The binder lies across a mostly helical face of its target, regulator of G protein signaling 21. This surface has three characters: a basic patch rich in arginine, a greasy groove between helices, and an aromatic cluster near the end of the chain. Every structure and every effect described here is computed by comparing modelled interfaces; nothing has been measured.

Target sequence: IKYCFYRSSSRERMSWMESMDTLLSNKDGLDAFRAFLKSEFSEENIEFWLACEDFKKTKSAAKIASKAQRIYSEFIQADAAQEINIDFNTRDRIMQAISKPTLNCFDDAQKLIYNLMVKDSFPRFLKSEAYKELVNKELKRSQKRWLPFL

Starting binder, a 91-residue minibinder: GMTLEELEIKLDPLKFVLKLLIKYYGQAQRAFVKVMKKYEENKGDEELSKKYAETLGDIVEYMKEASKDIKETEEEIEKTKKEIEEAKAAQ

Here is the predicted structure of the unmutated complex.
Amino acid sequence: IKYCFYRSSSRERMSWMESMDTLLSNKDGLDAFRAFLKSEFSEENIEFWLACEDFKKTKSAAKIASKAQRIYSEFIQADAAQEINIDFNTRDRIMQAISKPTLNCFDDAQKLIYNLMVKDSFPRFLKSEAYKELVNKELKRSQKRWLPFL
Amino acid sequence: GMTLEELEIKLDPLKFVLKLLIKYYGQAQRAFVKVMKKYEENKGDEELSKKYAETLGDIVEYMKEASKDIKETEEEIEKTKKEIEEAKAAQ
């Protein structure tokens, strides 16, 4: 009974193909996608997205400003170490908001980057060896109890 | 809805998942045969035969769930193929 629980359902695996949300909500899926983006020199996109998710969970008003400034300096500022590719208007709105940031100040940029990944990186990921290894690992996990008998 | 390109991108990953499911289902069938032989050879050892019986039960449950997964994946592939044909006809 409990062995079926260790195996990801086919439903979960199929949903990875239909939704990047589902992929990103699974630790193994997220790790595989991050590694894939790193191999394509575009990991700033997923790292920015993750930083924004963490930022929106900030409960301390005192910490909102410092966390927002860190995201700005790392991902938004011109020549930032992990500068993301967003349009001038979106970048400008963040720049104007950063002195008194709100929890939603990166939401537009986060959505743009998510959509970029959905349209560009995600289709390539689904055809990659990283994806195939992920699926194989998930399906193989359920066989541990009888694998020695093969 | 989904564009023709999006539908076609979805199809190959589904076929890959199906191929692996069928492969591992076959491995479970082979394991079942091997464990059944060990169970029968060790009926005189109550502890060991109990462990093999439990393993046989595990394999049967896996095969039940894998069969369901195979069916659902086949259905999704056929649905996707039908949507691709409909999208082509609409062009």
């Amino acid at each position: 009974i409990k062995y079926c629980f260790y195996r990801s359902s086919s439903r979960e695996r199929m949903s990875w193909m239909e939704s990047m949300d589902t992929l990103l909500s699974n630790k193994d899926g997220l790790d595989a996608f991050r590694a894939f983006l790193k191999s394509e020199f575009s990991e700033e996109n997923i790292e920015f997205w993750l930083a924004c998710e963490d930022f929106k969970k900030t409960k301390s008003a005192a910490k909102i400003a410092s966390k927002a400034q860190r995201i700005y300096s790392e991902f938004i500022q011109a020549d930032a170490a992990q500068e993301i590719n967003i349009d001038f208007n979106t970048r400008d709105r963040i720049m104007q908001a950063i002195s008194k940031p709100t929890l939603n100040c990166f939401d537009d940029a986060q959505k743009l980057i998510y959509n970029l990944m959905v349209k560009d990186s995600f289709p390539r990921f689904l055809k990659s060896e990283a994806y195939k290894e992920l699926v194989n690992k998930e399906l193989k996990r359920s066989q541990k109890r009888w694998l020695p008998f093969l | 809805g989904m564009t023709l390109e999006e539908l076609e991108i979805k199809l190959d990953p589904l076929k890959f998942v199906l191929k692996l499911l069928i492969k591992y289902y076959g491995q479970a069938q082979r394991a079942f045969v091997k464990v059944m032989k060990k169970y029968e050879e060790n009926k005189g050892d109550e502890e060991l035969s109990k462990k093999y019986a439990e393993t046989l039960g595990d394999i049967v449950e896996y095969m039940k769930e894998a069969s369901k997964d195979i069916k659902e994946t086949e259905e999704e592939i056929e649905k996707t193929k039908k949507e691709i044909e409909e999208a082509k006809a609409a062009q």

Two binder helices do the work. On helix 1, Ile9, Pro13, Phe16, Val17 and Leu20 fill the groove formed by the target's Met17, Pro123, Leu126, Tyr131, Val135 and Leu139. Further along, Tyr24 meets target Asn136, Leu139, Lys140 and Gln143, while Ala31 and Val35 reach target Trp146 and Phe149. On helix 2, Asp58 pairs with target Arg145, Tyr62 covers target Trp146, and Asp69 forms salt bridges with target Arg7 and Arg13.

According to the prediction, valine 17 to glutamate makes the binder better at holding the target. In the middle of helix 1, Val17 packs against target Met17 and Val135. Glu17 keeps the Val135 contact and adds a salt bridge with target Arg13. Tyr62 and Glu65 lose their contacts with target Arg7, but a negative charge probably suits this basic edge better than a small greasy side chain. This variant becomes the parent sequence.

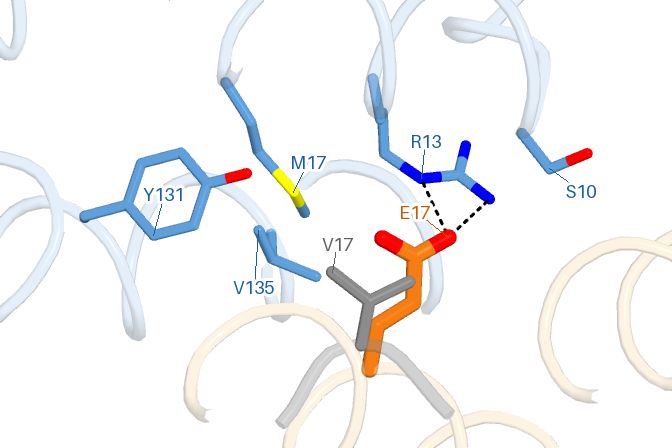
Valine 17 to glutamate, with the old side chain in gray, the new one in orange and target residues Ser10, Arg13, Met17, Tyr131 and Val135 in blue. In every panel, a dashed line is a polar contact in that particular model; only those that persist from model to model count as bonds in the text.

Given isoleucine 9 to phenylalanine together with valine 35 to tyrosine, the variant is expected to fall short of the parent sequence in binding the target. Ile9 sits against target Pro123 and Leu126; Phe9 keeps Pro123 but exchanges Leu126 for Lys127. Tyr35 still packs on target Phe149, as Val35 does, yet neighboring Tyr52 loses that same residue. Bulkier rings may fit less well here, though the pair leaves the blame unassigned. The parent sequence stands.

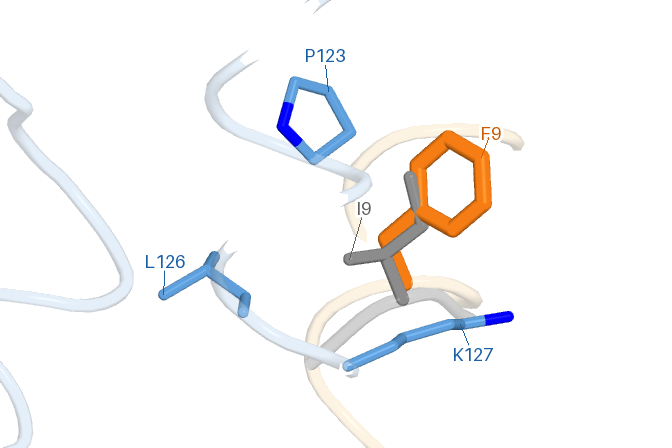
Isoleucine 9 to phenylalanine, shown with target residues Pro123, Leu126 and Lys127.

For binding to the target, aspartate 58 to tryptophan is predicted to be inconsequential. On helix 2, Asp58 forms a salt bridge with target Arg145. Trp58 gives up that charge pair but packs on the same arginine, and Gln27 gains a hydrogen bond to target Gln143. An aromatic ring can also interact favorably with a positive charge, which may offset the loss. The parent sequence is kept.

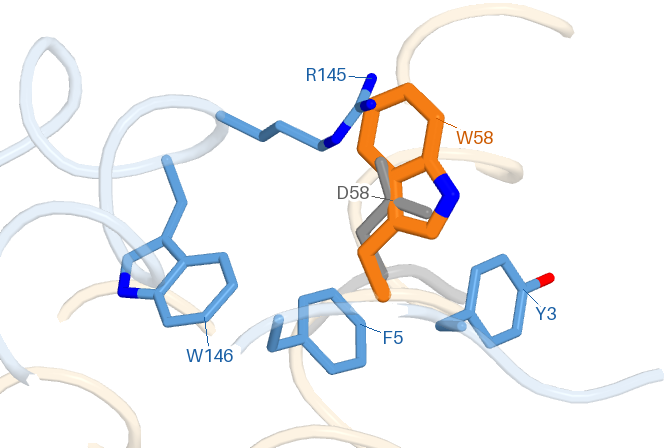
Aspartate 58 to tryptophan, shown with target residues Tyr3, Phe5, Arg145 and Trp146.

Our calculations indicate that alanine 28 to arginine strongly disfavors complex formation with the target. Ala28 lies on helix 1, where it makes only slight contact with target Trp146. With Arg28 in its place, the model no longer settles on a reliable arrangement of the two chains, so there are no new contacts to interpret. A long, charged side chain is probably too large for a place occupied by a methyl group. The parent sequence is unchanged.

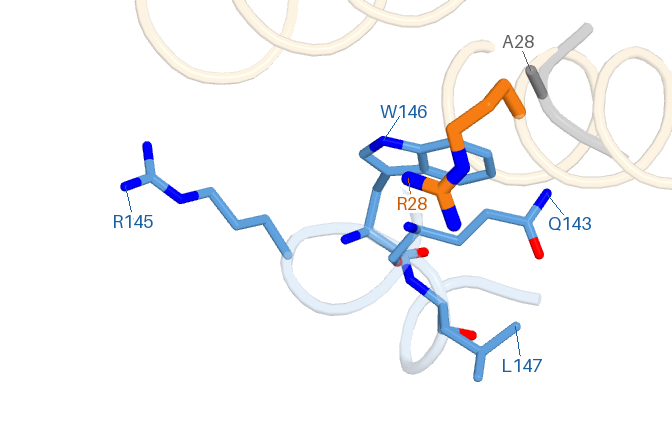
Alanine 28 to arginine, with the variant laid onto the earlier design's pose and target residues Gln143, Arg145, Trp146 and Leu147 shown.

Once glutamate 72 to aspartate is in the sequence, affinity is predicted to be essentially unchanged. Glu72, on helix 2, hydrogen-bonds to target Ser10 and forms a salt bridge with target Arg11. Asp72 loses the serine bond but keeps both the salt bridge and the packing on Arg11. The shorter acid retains the negative charge, which is probably what counts most here. The parent sequence remains as it was.

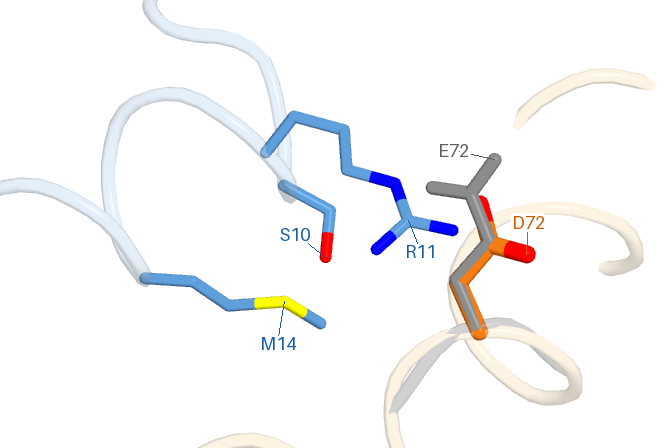
Glutamate 72 to aspartate, shown with target residues Ser10, Arg11 and Met14.

Glutamate 17 to lysine likely disfavors complex formation, and by a wide margin. This substitution revisits the glutamate carried by the parent sequence, which pairs with target Arg13 and packs on Val135. Lys17 loses both contacts and packs on target Met14 and Met17 instead. Nearby, Ile9 loses Leu126, and Lys10 loses Met17 and Glu18. Reversing the charge beside an arginine is the likely fault. The parent sequence keeps Glu17.

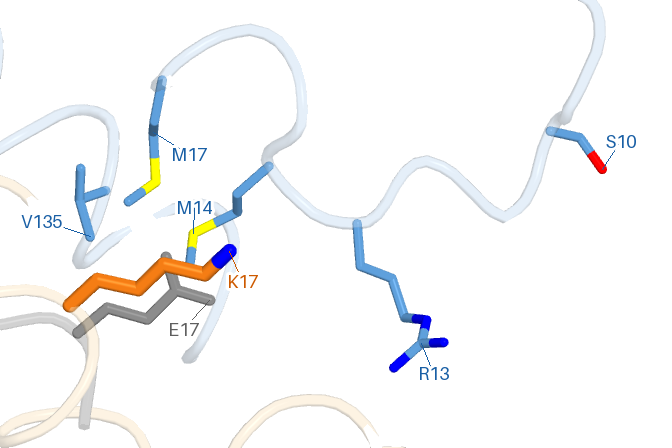
Glutamate 17 to lysine, shown with target residues Ser10, Arg13, Met14, Met17 and Val135.

According to the prediction, tyrosine 62 to histidine makes the binder no better or worse at holding the target. Tyr62, on helix 2, packs on target Ser142, Gln143 and Trp146. His62 keeps the tryptophan and turns the serine contact into a hydrogen bond, while Gln143 is released. Glu72 also loses its salt bridge with target Arg11. A smaller polar ring may recover in hydrogen bonding what it gives up in packing. The parent sequence is retained.

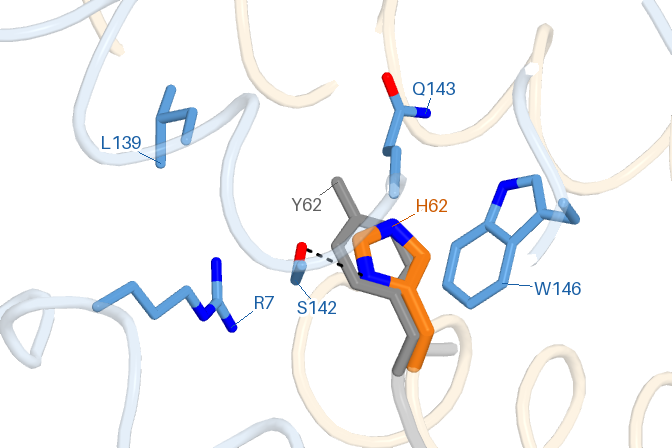
Tyrosine 62 to histidine, shown with target residues Arg7, Leu139, Ser142, Gln143 and Trp146.

Given phenylalanine 16 to leucine and glutamate 17 to tryptophan, the variant is expected to fall short of the parent sequence in binding the target. Phe16 packs on target Lys132 and Val135; Leu16 trades Val135 for Tyr131. Trp17 touches more of the target than Glu17 does, reaching Arg13, Met14, Val135 and Leu139, but it has no salt bridge with Arg13. Greater bulk probably does not repay the lost charge pair, although the change at 16 may contribute. The parent sequence keeps both original residues.

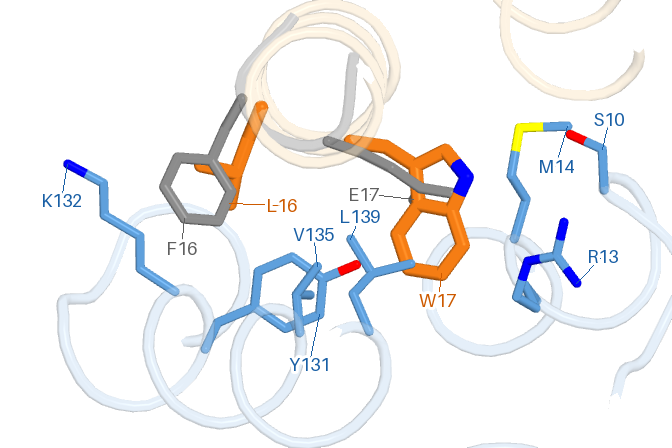
Glutamate 17 to tryptophan and phenylalanine 16 to leucine, shown with target residues Ser10, Arg13, Met14, Tyr131, Lys132, Val135 and Leu139.

For binding to the target, arginine 30 to threonine with glutamate 76 to arginine is predicted to be inconsequential. Arg30 only grazes target Leu150, whereas Thr30 packs on it. Glu76 sits near target Glu18, an unfavorable pairing of like charges; Arg76 replaces it with a salt bridge. Yet Lys10 loses its own contact with Glu18, and Ile9 loses Leu126. The new attraction may simply replace an older one. Neither substitution is adopted.

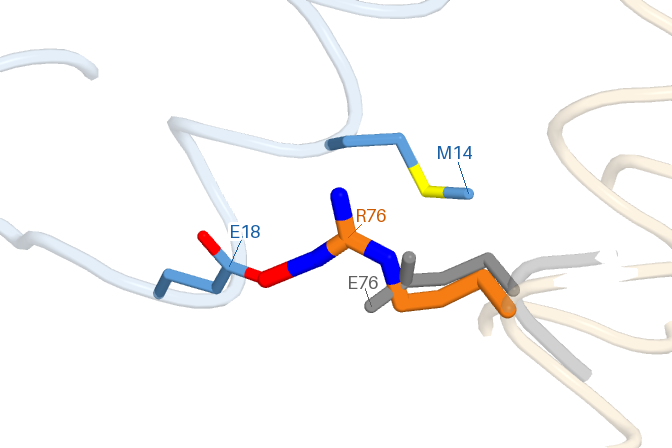
Glutamate 76 to arginine, shown with target residues Met14 and Glu18.

Our calculations indicate that glutamine 27 to histidine with tyrosine 62 to asparagine strongly disfavors complex formation with the target. His27 still packs on target Leu150, as Gln27 does. Asn62 holds target Trp146 by packing and a hydrogen bond but releases Ser142 and Gln143. The whole binder also shifts on the surface, and Ile9 and Lys10 lose their contacts with target Leu126, Met17 and Glu18. Losing the aromatic ring at 62 may matter, but the two substitutions cannot be separated. The parent sequence stands.

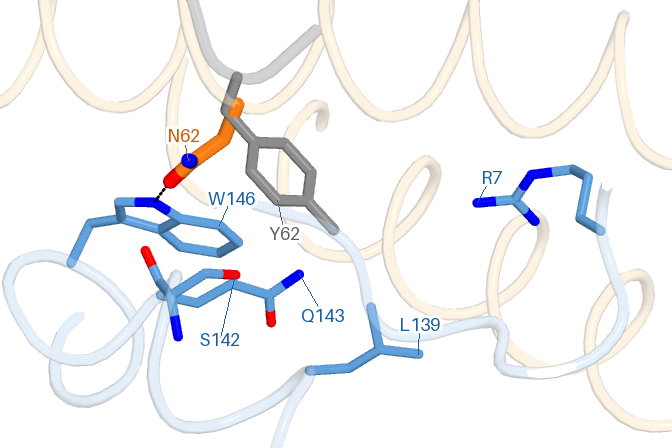
Tyrosine 62 to asparagine, shown with target residues Arg7, Leu139, Ser142, Gln143 and Trp146.

Once aspartate 69 to lysine is in the sequence, affinity is predicted to be much lower. Asp69, on helix 2, hydrogen-bonds to target Ser10 and forms a salt bridge with target Arg13. Lys69 makes no lasting contact with the target, and the contacts of Ile9 with Leu126 and of Lys10 with Met17 and Glu18 disappear too. A positive charge is probably repelled by this arginine-rich patch. The parent sequence keeps Asp69.

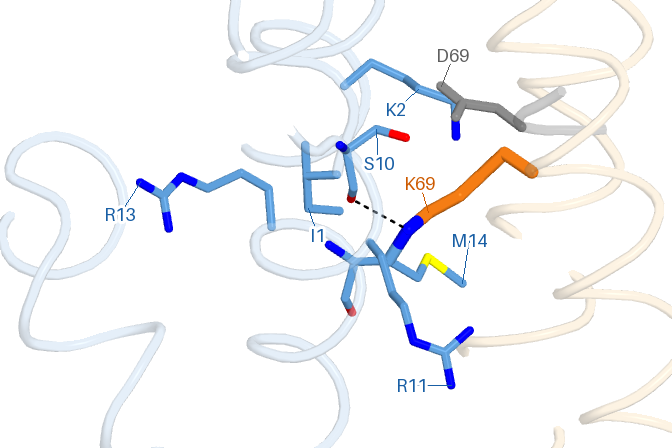
Aspartate 69 to lysine, shown with target residues Ile1, Lys2, Ser10, Arg11, Arg13 and Met14.

Lysine 38 to glycine likely leaves complex formation unaffected. Lys38 lies toward the far end of helix 1 and has no lasting contact with the target in the parent sequence; Gly38 has none either. The only recorded shift is distant, where Glu72 stops packing on target Arg11. With no interaction at 38 to lose, a neutral result is reasonable. The parent sequence is unchanged.

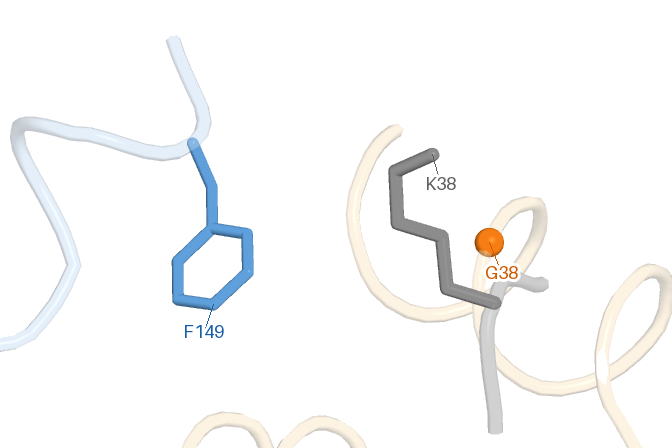
Lysine 38 to glycine, shown with target residue Phe149.

According to the prediction, arginine 30 to tyrosine combined with glutamate 72 to aspartate makes the binder better at holding the target. Tyr30 packs on target Leu150, which Arg30 only grazes. Asp72 now sits at the margin of target Ser10, Arg11 and Met14, without the salt bridge that Glu72 forms, and Tyr62 releases Gln143. Because the aspartate alone is predicted to be neutral, the aromatic contact at 30 is the likelier source of the gain, though it is not tested alone. Both substitutions enter the parent sequence.

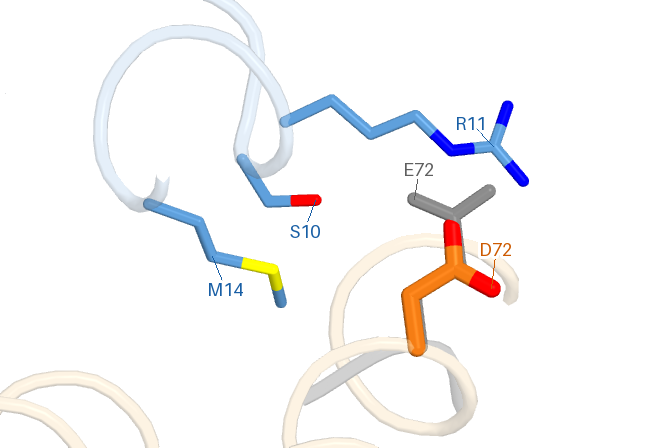
Glutamate 72 to aspartate, shown with target residues Ser10, Arg11 and Met14.

Given glutamate 17 to glutamine and tyrosine 24 to methionine, the variant is expected to fall far short of the parent sequence in binding the target. Gln17 keeps a hydrogen bond to target Arg13 but loses the salt bridge and the packing on Val135. Met24 loses the hydrogen bond to target Asn136 while keeping the packing on Leu139, Lys140 and Gln143, along with the backbone hydrogen bond to Gln143. The missing charge at 17 is a plausible cause, but the pair does not isolate it. The parent sequence retains Glu17 and Tyr24.

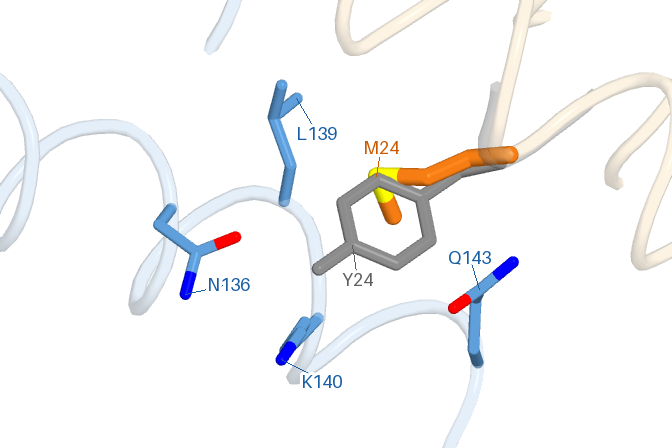
Tyrosine 24 to methionine, shown with target residues Asn136, Leu139, Lys140 and Gln143.

For binding to the target, proline 13 to asparagine with tyrosine 24 to leucine is predicted to be beneficial. Asn13 still packs on target Met17 and Tyr131, and its side chain hydrogen-bonds to the backbone of target Leu126. Leu24 loses the hydrogen bond to Asn136 but keeps the other contacts of Tyr24. Elsewhere, Asp12 gains a salt bridge with target Lys132. The added polar contacts may outweigh the one lost, with credit shared between the substitutions. Both join the parent sequence.

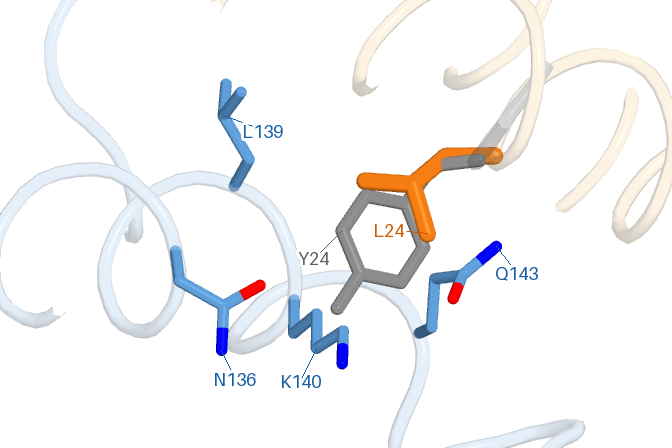
Tyrosine 24 to leucine, shown with target residues Asn136, Leu139, Lys140 and Gln143.

Our calculations indicate that phenylalanine 32 to tyrosine with threonine 55 to valine is neutral toward complex formation with the target. Residue 32 has no lasting target contact in either form, and residue 55 merely skirts target Arg145 and Trp146 in both. Gln27 gains a hydrogen bond to target Gln143, while Asp58 loses Arg145 and Leu14 loses Met14. Such small changes in polarity away from the main contacts probably have little to act on. The parent sequence stays.

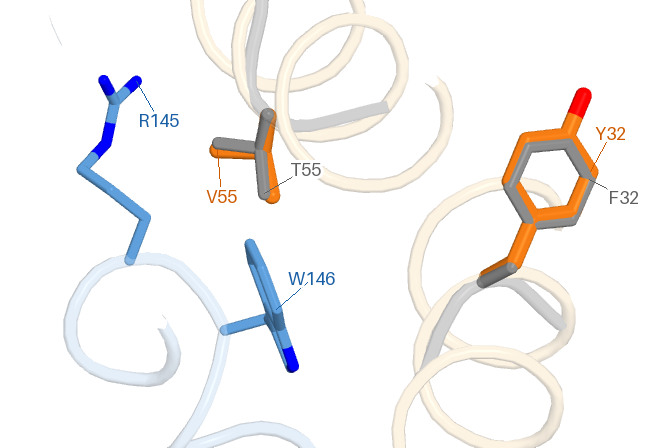
Threonine 55 to valine and phenylalanine 32 to tyrosine, shown with target residues Arg145 and Trp146.

Once phenylalanine 32 to tyrosine and valine 60 to alanine are in the sequence, affinity is predicted to be essentially unchanged. Neither position has a lasting target contact before or after. Gln27 again gains a hydrogen bond to target Gln143, and Tyr62 again releases that residue. Both side chains are probably too remote to influence the interface much. The parent sequence is kept.

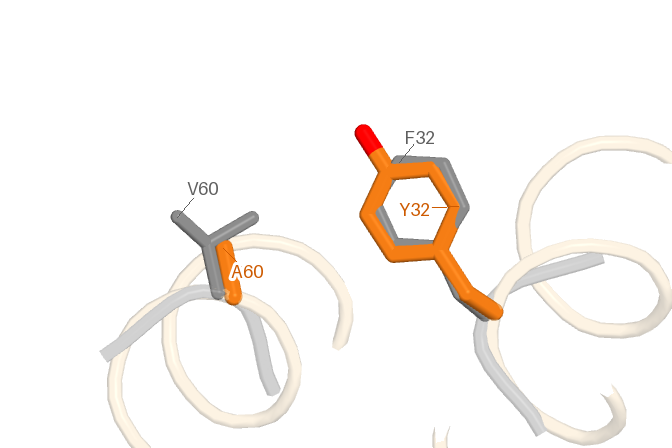
Phenylalanine 32 to tyrosine and valine 60 to alanine, with no target residue close enough to be drawn.

Glutamine 27 to arginine together with valine 35 to isoleucine likely leaves complex formation unaffected. Gln27 packs on target Leu150; Arg27 loses that contact and comes near target Lys140, a like charge. Ile35 packs on target Phe149 just as Val35 does, and Tyr62 gains a hydrogen bond to target Gln143. That bond may offset the unfavorable charge. Neither substitution is carried forward.

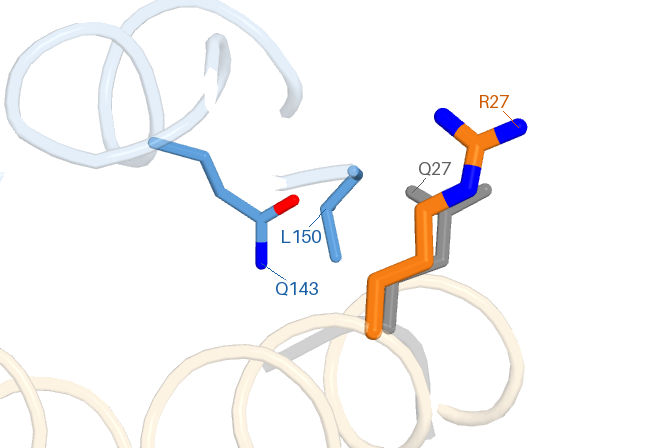
Glutamine 27 to arginine, shown with target residues Gln143 and Leu150.

The best design overall is therefore the parent sequence that combines Asn13, Glu17, Leu24, Tyr30 and Asp72, predicted to bind far better than the starting binder.

Final binder: GMTLEELEIKLDNLKFELKLLIKLYGQAQYAFVKVMKKYEENKGDEELSKKYAETLGDIVEYMKEASKDIKDTEEEIEKTKKEIEEAKAAQ

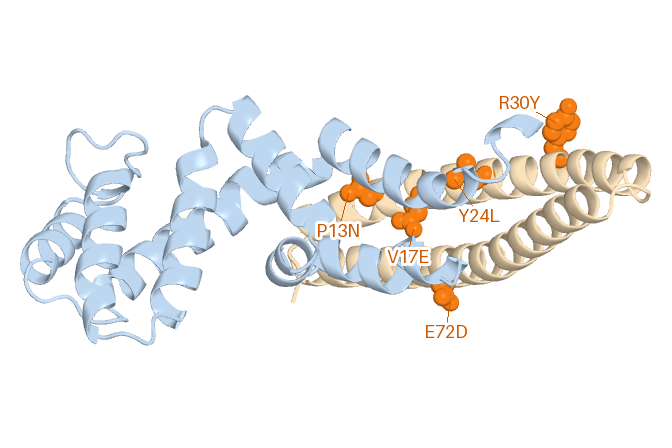
The whole final complex, with the target in pale blue, the binder in pale orange and the side chains that differ from the start as orange spheres.

Taken together, the predictions favor a binder that answers each part of this surface in kind. Facing the target's arginines, it wants acids. Glu17 is the clearest case: valine is predicted to be weaker and lysine much weaker, and the variants carrying tryptophan or glutamine also lose ground, though each includes a second substitution. Asp69 appears equally important, since lysine there is strongly disfavored. At 72 either acid serves, and at 58 the charge seems replaceable by an aromatic ring.

Along the groove, the predictions favor keeping Ile9 and Phe16 as they are, with the caution that both were changed only alongside other residues. Asn13 and Leu24 work well as a pair, but their separate contributions are unknown. Near target Trp146, Phe149 and Leu150, Tyr30 looks helpful, Val35 can probably become isoleucine, and Ala28 should not become arginine. Tyr62 tolerates histidine; asparagine appears only in a much weaker pair. Positions 32, 38, 55 and 60 offer little leverage. Above all, the predictions advise against placing positive charge beside the target's arginines, or assuming that a larger side chain with more contacts will hold better.